User: A methionine sits amid a hydrophobic patch on my target, a CRP/FNR family transcriptional regulator from Bacillaceae. How does my 64-residue minibinder meet it?
Target: MSSTCNHSYRGCVAGVPIFNHLEAEDLDEIMKTVHSSTYQKGEHLYHAGDTLGALYIVHKGKVRIYRMNEEGKEQLVRLLSAGDFTGELALFTNKKEEAYAEVVEDAQVCRITQDDLHSFLMQYPTIALKIMQEFATRLDTAETQTALFAQERVETRIAKYLLTCTENNTARLTMTKRDLASYLGTTPETISRRFSDMERSGIIQKQDSRTFLILDQVQLEEL
Starting binder: SPPTPAEAEDDAAFAPFVERLNARHERYLRRLGYSPSDIREILEYFTPLLYLYHAQEREKRRRQ

Backbone model:
Amino acid sequence: MSSTCNHSYRGCVAGVPIFNHLEAEDLDEIMKTVHSSTYQKGEHLYHAGDTLGALYIVHKGKVRIYRMNEEGKEQLVRLLSAGDFTGELALFTNKKEEAYAEVVEDAQVCRITQDDLHSFLMQYPTIALKIMQEFATRLDTAETQTALFAQERVETRIAKYLLTCTENNTARLTMTKRDLASYLGTTPETISRRFSDMERSGIIQKQDSRTFLILDQVQLEEL
Amino acid sequence: SPPTPAEAEDDAAFAPFVERLNARHERYLRRLGYSPSDIREILEYFTPLLYLYHAQEREKRRRQ
């Protein structure tokens, strides 16, 4: 059972792009109303159908945002890590939340209630500008992903993903193969088949479930 | 007191920036599946805040 802490954490907001431009005194004022909680892997911040009354900020850990289609399959929307936030759009409409937020690494998450957020936006309207800039960033990322899907084979999309998470010839996956399938617009079975094909071809070598040695970066880049 | 002609002109010069932000914001919200009426509600919430930001920045410049 996660415990709710009544103490505010300055660190929750100081590193978050929508607040990190504020002076220390202003950050202290915001922190007086922030409520922090710990979550274990598998717990949800919220479910589809909930009426959200808060903005959620990830201080530590990781959270996945996903939707369910009519067939009951999960569709990954976003992966959140420290400094990321969610829940903001439901604060501005009467609609219930359409996505789930599930903790996937033990997390510390801060909440700002709808009323407090509205007060902060009136007092510090630069926060509104920063929120809209964050949405522009999310849009650019999503449009880049759509262009990749329209133009490229699944093998190419996997190769480009691996290159983005490679350091010193070692690729470390940032998500499960199930989430990666959703992220790349394919199935987990296809992901597994393509990874196996790349191993057989001598392009990669599995080190563990999330770690792969890149044996032939030139061939990977050409996929 | 009513806004000066200079303040009104300054707000009008800010409007193209607001229009570009709102257009990108609307595209993002459509991608998330929001209805036109929900999008309008969200944009109507943020737009006055952008002009409040602009007015505060104008006042800061006057006092420096």
């Amino acid at each position: 059972m996660s415990s709710t802490c009544n103490h505010s954490y300055r660190g929750c907001v100081a590193g978050v792009p929508i607040f990190n431009h504020l002076e220390a005194e202003d950050l202290d004022e915001i922190m007086k109303t922030v409520h922090s909680s710990t979550y274990q892997k598998g717990e949800h911040l919220y479910h589809a159908g909930d009426t959200l009354g808060a903005l959620y900020i990830v201080h530590k850990g990781k959270v996945r945002i996903y939707r369910m289609n009519e067939e009951g399959k999960e569709q990954l929307v976003r992966l959140l890590s420290a400094g990321d936030f969610t829940g903001e759009l439901a604060l501005f409409t009467n609609k219930k939340e359409e996505a789930y937020a599930e903790v996937v690494e033990d997390a510390q998450v801060c909440r700002i209630t709808q009323d407090d957020l509205h007060s902060f936006l009136m007092q510090y309207p630069t926060i509104a500008l920063k929120i809209m800039q964050e949405f522009a960033t999310r849009l650019d990322t999503a449009e880049t992903q759509t262009a990749l899907f329209a133009q490229e084979r699944v093998e190419t999309r996997i190769a480009k993903y691996l290159l983005t998470c490679t350091e010193n010839n070692t690729a470390r996956l940032t998500m499960t193969k199930r989430d990666l399938a959703s992220y790349l617009g394919t199935t987990p079975e296809t992901i597994s088949r393509r990874f196996s094909d790349m191993e057989r071809s001598g392009i990669i070598q599995k080190q563990d479930s999330r770690t792969f040695l890149i044996l032939d970066q030139v061939q990977l880049e050409e996929l | 007191s009513p806004p000066t002609p200079a303040e009104a002109e300054d707000d009008a010069a800010f409007a193209p920036f607001v229009e570009r932000l709102n257009a990108r914001h609307e595209r993002y919200l459509r991608r998330l599946g929001y209805s036109p009426s929900d999008i309008r509600e969200i944009l109507e919430y943020f737009t006055p805040l952008l002009y409040l930001y602009h007015a505060q920045e104008r006042e800061k410049r006057r006092r420096q």

Expert: Every structure and outcome here comes from computational prediction of the interface, not from measurement. That methionine, target M132, touches binder L21 and H25 on helix 2 and binder F46 and L50 on helix 3. The starting binder is the first incumbent, the design on which each mutant is built until a better one replaces it.

User: If L21A+I42T goes into the binder, is the predicted complex more or less stable?

Expert: Much less stable. Binder L21 rests on target M132, and I42, on helix 3, on target T93. Both mutations remove hydrophobic bulk, plausibly loosening both helices, but the mutant has no reliable placement from which to read new contacts.

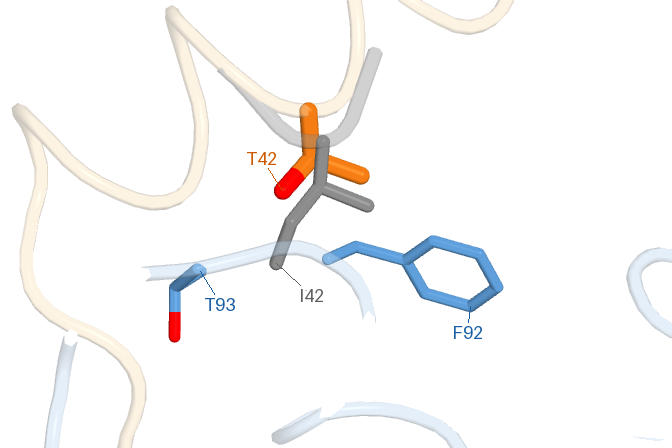
I42T overlaid on the incumbent's pose near target F92 and T93, with the old side chain gray, the new one orange and target residues blue. These views use one predicted model apiece and draw its polar contacts as dashes; the description keeps to bonds found in a majority of the models.

User: Should I expect R24E+Y28F+F46H to leave binding intact, or change it?

Expert: Expect a large change for the worse. On helix 2, R24 grazes target A136 and L139, while Y28 lies against target F135, R138 and L139 and hydrogen-bonds to R138. Binder F46 nestles among target F92, A128, I131 and M132. No dependable pose emerges. Losing the tyrosine hydroxyl, putting polar histidine in a greasy pocket or adding negative charge could each contribute.

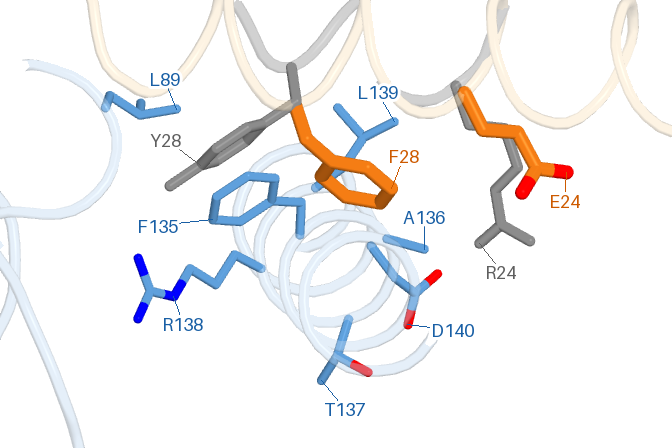
Y28F and R24E overlaid on the incumbent's pose near target F135, A136, R138, L139 and D140.

User: Is Y28F+L52Q predicted to improve on the incumbent?

Expert: No, it is a large step backward, with the binder's position uncertain. Binder Y28 again loses its hydroxyl, and polar glutamine replaces L52, which covers target M122 and P125 from helix 3. Either loss could be responsible.

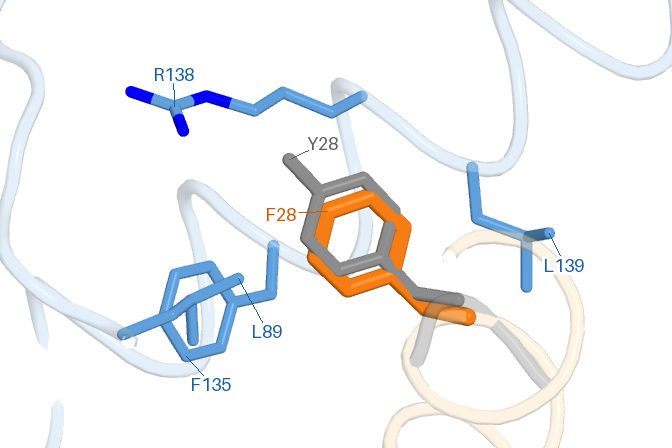
Y28F beside target L89, F135, R138 and L139.

User: After R24Q+Y45L, is the binder predicted to attach better?

Expert: No, less well, and without a trustworthy pose. Binder R24 has only glancing contacts, whereas Y45, on helix 3, presses against target F92, H118 and L121 and hydrogen-bonds to H118. Leucine lacks both ring and hydroxyl, making Y45L the likelier cause, though it is not isolated.

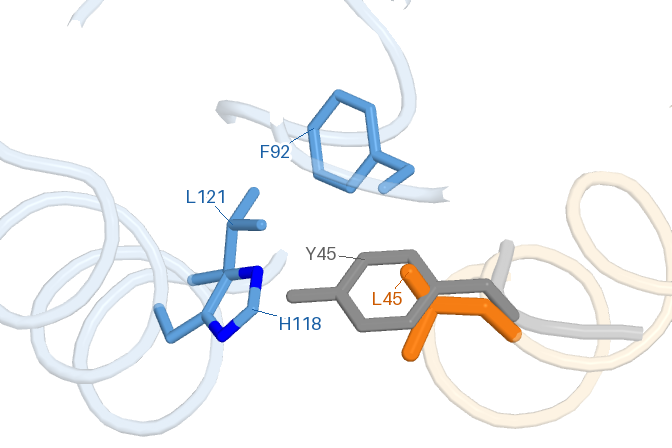
Y45L beside target F92, H118 and L121.

User: Hypothetically, would Y34Q+E41Q make binding worse or better?

Expert: Better, by prediction, so this mutant becomes the incumbent. Binder E41, on helix 3, only skims target F92, T93 and N94. Q41 settles against T93 and hydrogen-bonds to its backbone, perhaps because an amide can donate a hydrogen bond where a carboxylate cannot. In the binder's loop, Q34 trades tyrosine's packing on target L89 for light contact with R67, L89 and E98. The gain comes despite lost packing of binder L29 on target L89 and binder Y45 on target H118.

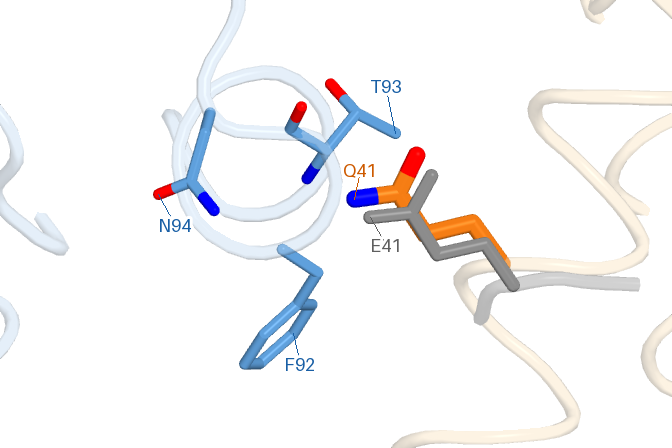
E41Q beside target F92, T93 and N94.

User: Where does Y28W+F46V land relative to the incumbent?

Expert: Far below it in the predictions, with no clear docking position. Tryptophan may fit poorly where binder Y28 hydrogen-bonds to target R138, and valine probably underfills the pocket between target F92 and M132. Their effects cannot be separated.

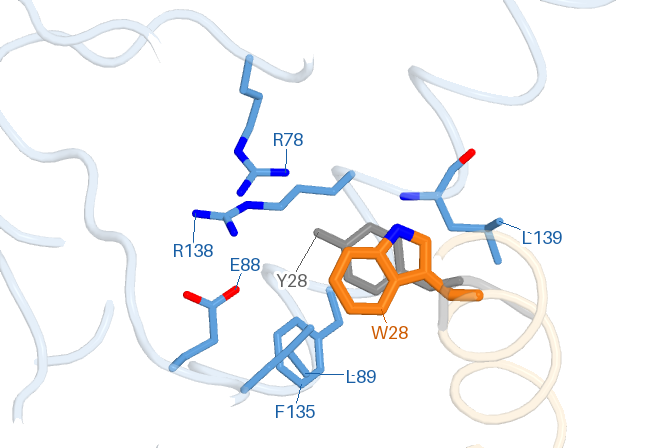
Y28W among target R78, F135, R138 and L139.

User: With S37A+D38E+Q41R, is the modelled complex more or less stable?

Expert: Less stable. All three sit on binder helix 3. Position 37 makes no lasting contact either way, and E38 keeps the salt bridge to target K95 but stops packing on T93. R41 loses glutamine's hydrogen bond to the target backbone and hardly reaches T93, so a looser hold on this target loop may explain the drop.

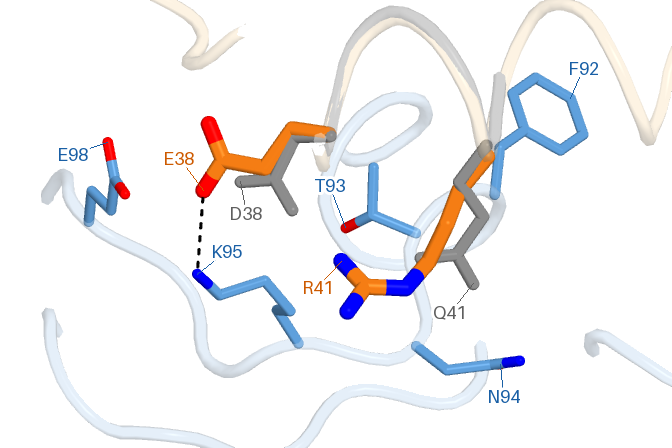
D38E and Q41R near target T93, N94 and K95.

User: Should I expect L21V+Y45K to preserve binding, or change it?

Expert: Expect it to change greatly for the worse, leaving no credible pose. In this incumbent, L21 only brushes target L129 and M132, while Y45 meets target F92 and L121 and hydrogen-bonds to H118. Charged lysine seems a poor substitute for that ring, although the shorter valine may also cost something.

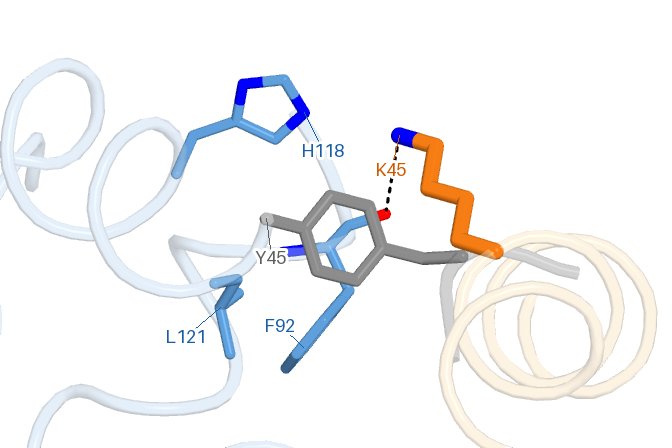
Y45K beside target F92, H118 and L121.

User: Is S1D+L32E a predicted improvement on the incumbent?

Expert: Yes, an improvement, and both mutations carry forward. Binder L32, on helix 2, scarcely reaches target R67 and L89. E32 forms a salt bridge with target R78 and lies against L89, while binder L21 and L29 regain their packing on target M132 and L89, respectively. Position 1 has no steady contact in either form here, so charge pairing by E32 is the likelier explanation.

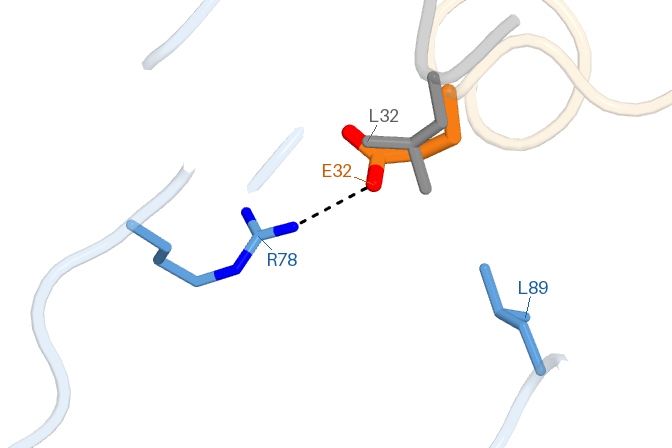
L32E beside target R78 and L89.

User: After Y28L+Y53R, does the binder attach better than before?

Expert: No, it is predicted to attach far less well, and its placement is unresolved. Leucine cannot reproduce the hydrogen bond from binder Y28 to target R138. On helix 3, Y53 covers target P125, T126 and L129, a largely nonpolar surface that may suit arginine poorly.

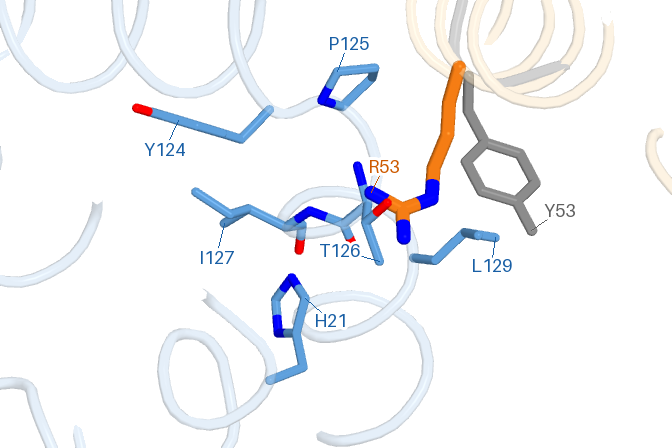
Y53R overlaid on the incumbent's pose near target P125, T126 and L129.

User: Would H25V+R31L+S37A make this binder worse or better?

Expert: Better in the predictions, making it the new incumbent. Binder V25 keeps histidine's contacts with target M132 and F135, and may suit those nonpolar neighbours more. Also on helix 2, R31 hydrogen-bonds to target T146 and the backbone of A142, whereas L31 merely grazes A142. Binder position 37 still has no steady partner. The contacts alone do not explain this gain.

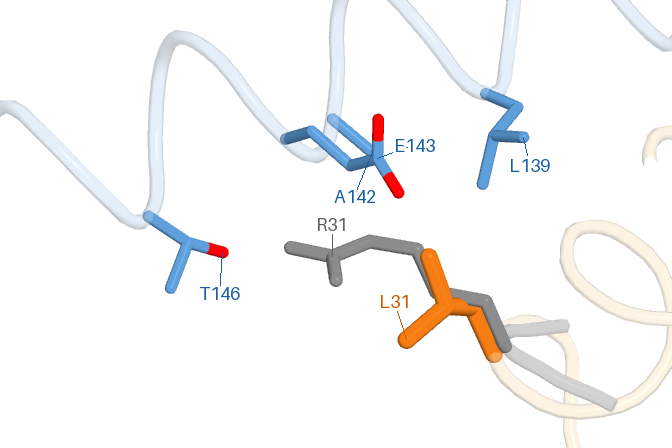
R31L near target L139, A142, E143 and T146.

User: Where does F46Y+L50I land against the incumbent?

Expert: Below it, as computed. Binder Y46 still sits among target F92, A128, I131 and M132, and I50 still meets target L129 and M132, but binder L52 loses contact with target M122. A hydroxyl in a nonpolar pocket, or isoleucine's different branching, might nudge helix 3.

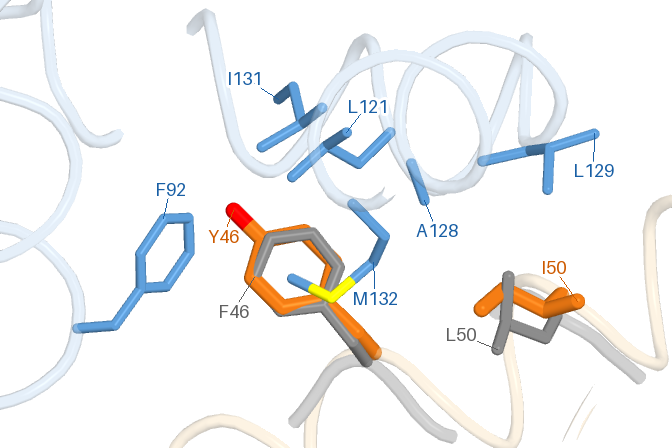
F46Y and L50I among target F92, A128, L129, I131 and M132.

User: If E19R+E59A goes in, is the predicted complex more or less stable?

Expert: About equally stable, so the incumbent stays. Binder positions 19, on helix 2, and 59, on helix 3, have no persistent target contact before or after, which probably explains their tolerance of charge changes.

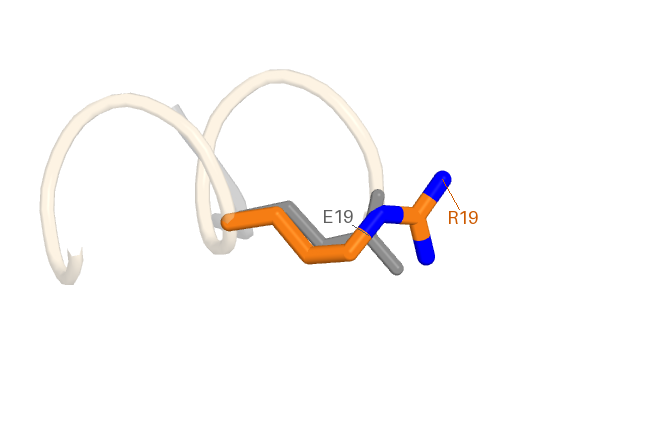
E19R, with no target residue close enough to be drawn.

User: Should I expect A8R+D38E to leave binding intact, or change it?

Expert: Expect it to stay intact, with neither mutation kept. Binder position 8, on helix 1, does not engage the target in either form. E38, like D38, touches target T93 and forms a salt bridge with K95.

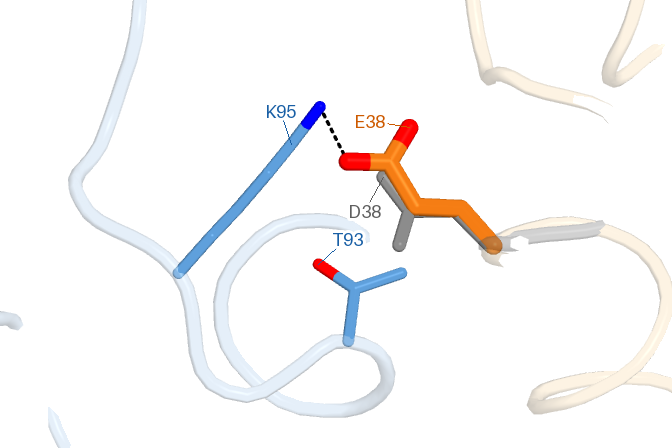
D38E beside target T93 and K95.

User: Is D38E+K60R predicted to improve on the incumbent?

Expert: No, it is roughly equal, and the incumbent stands. The longer acid at binder position 38 again preserves the contacts with target T93 and K95. Neither lysine nor arginine at position 60, on helix 3, finds a lasting partner on the target.

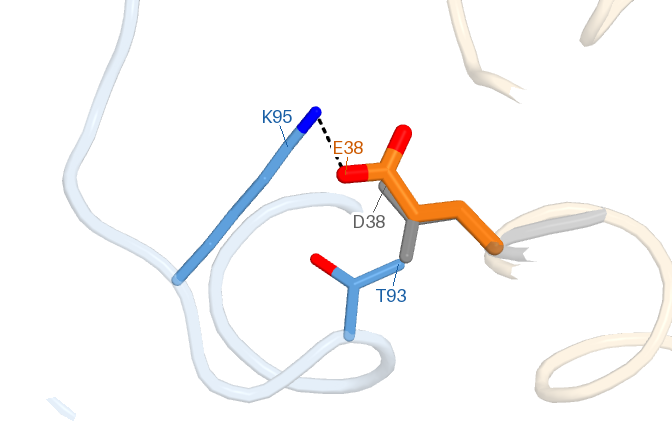
D38E next to target T93 and K95.

User: Which design is best overall?

Expert: The one carrying S1D+H25V+R31L+L32E+Y34Q+S37A+E41Q, predicted to be far better than the start, with a confidently modelled interface.
Final binder: DPPTPAEAEDDAAFAPFVERLNARVERYLRLEGQSPADIRQILEYFTPLLYLYHAQEREKRRRQ

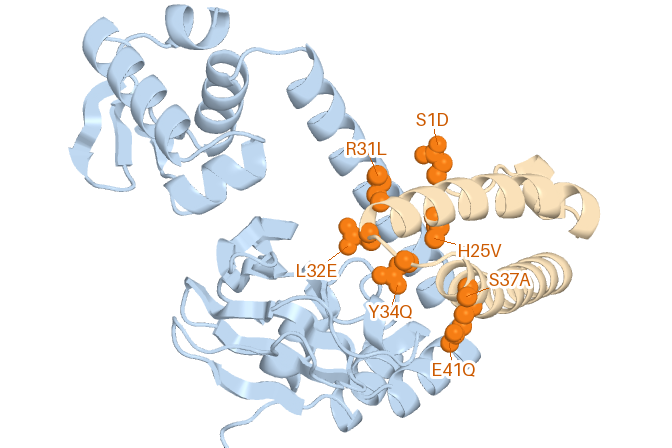
The final complex, with the target pale blue, the binder pale orange and side chains that differ from the start as orange spheres.

User: What does this target want from a binder?

Expert: The predictions favor a hydrophobic centre, with binder L21, V25, F46 and L50 around target M132, extended by binder L49, L52 and Y53 over the target stretch from L121 to L129. They favor phenylalanine at binder position 46, and tyrosines that both pack and hydrogen-bond at 28 and 45. In the final model, Y28 bonds to target R78 and R138, and Y45 to target H118. Every mutant altering one of these three rings loses ground, though always alongside other mutations.

Around that centre they favor matched polar groups: glutamate at binder position 32 for target R67 and R78, either acid at 38 for target K95, and glutamine at 41 for the target backbone around F92 and T93. Binder R24 and R27 also pair with target D140 and E143, respectively.

They argue against shrinking the central aromatic side chains or putting polar groups on the hydrophobic patch, and they show little gain from the charge changes at binder positions 8, 19 and 59, away from the interface.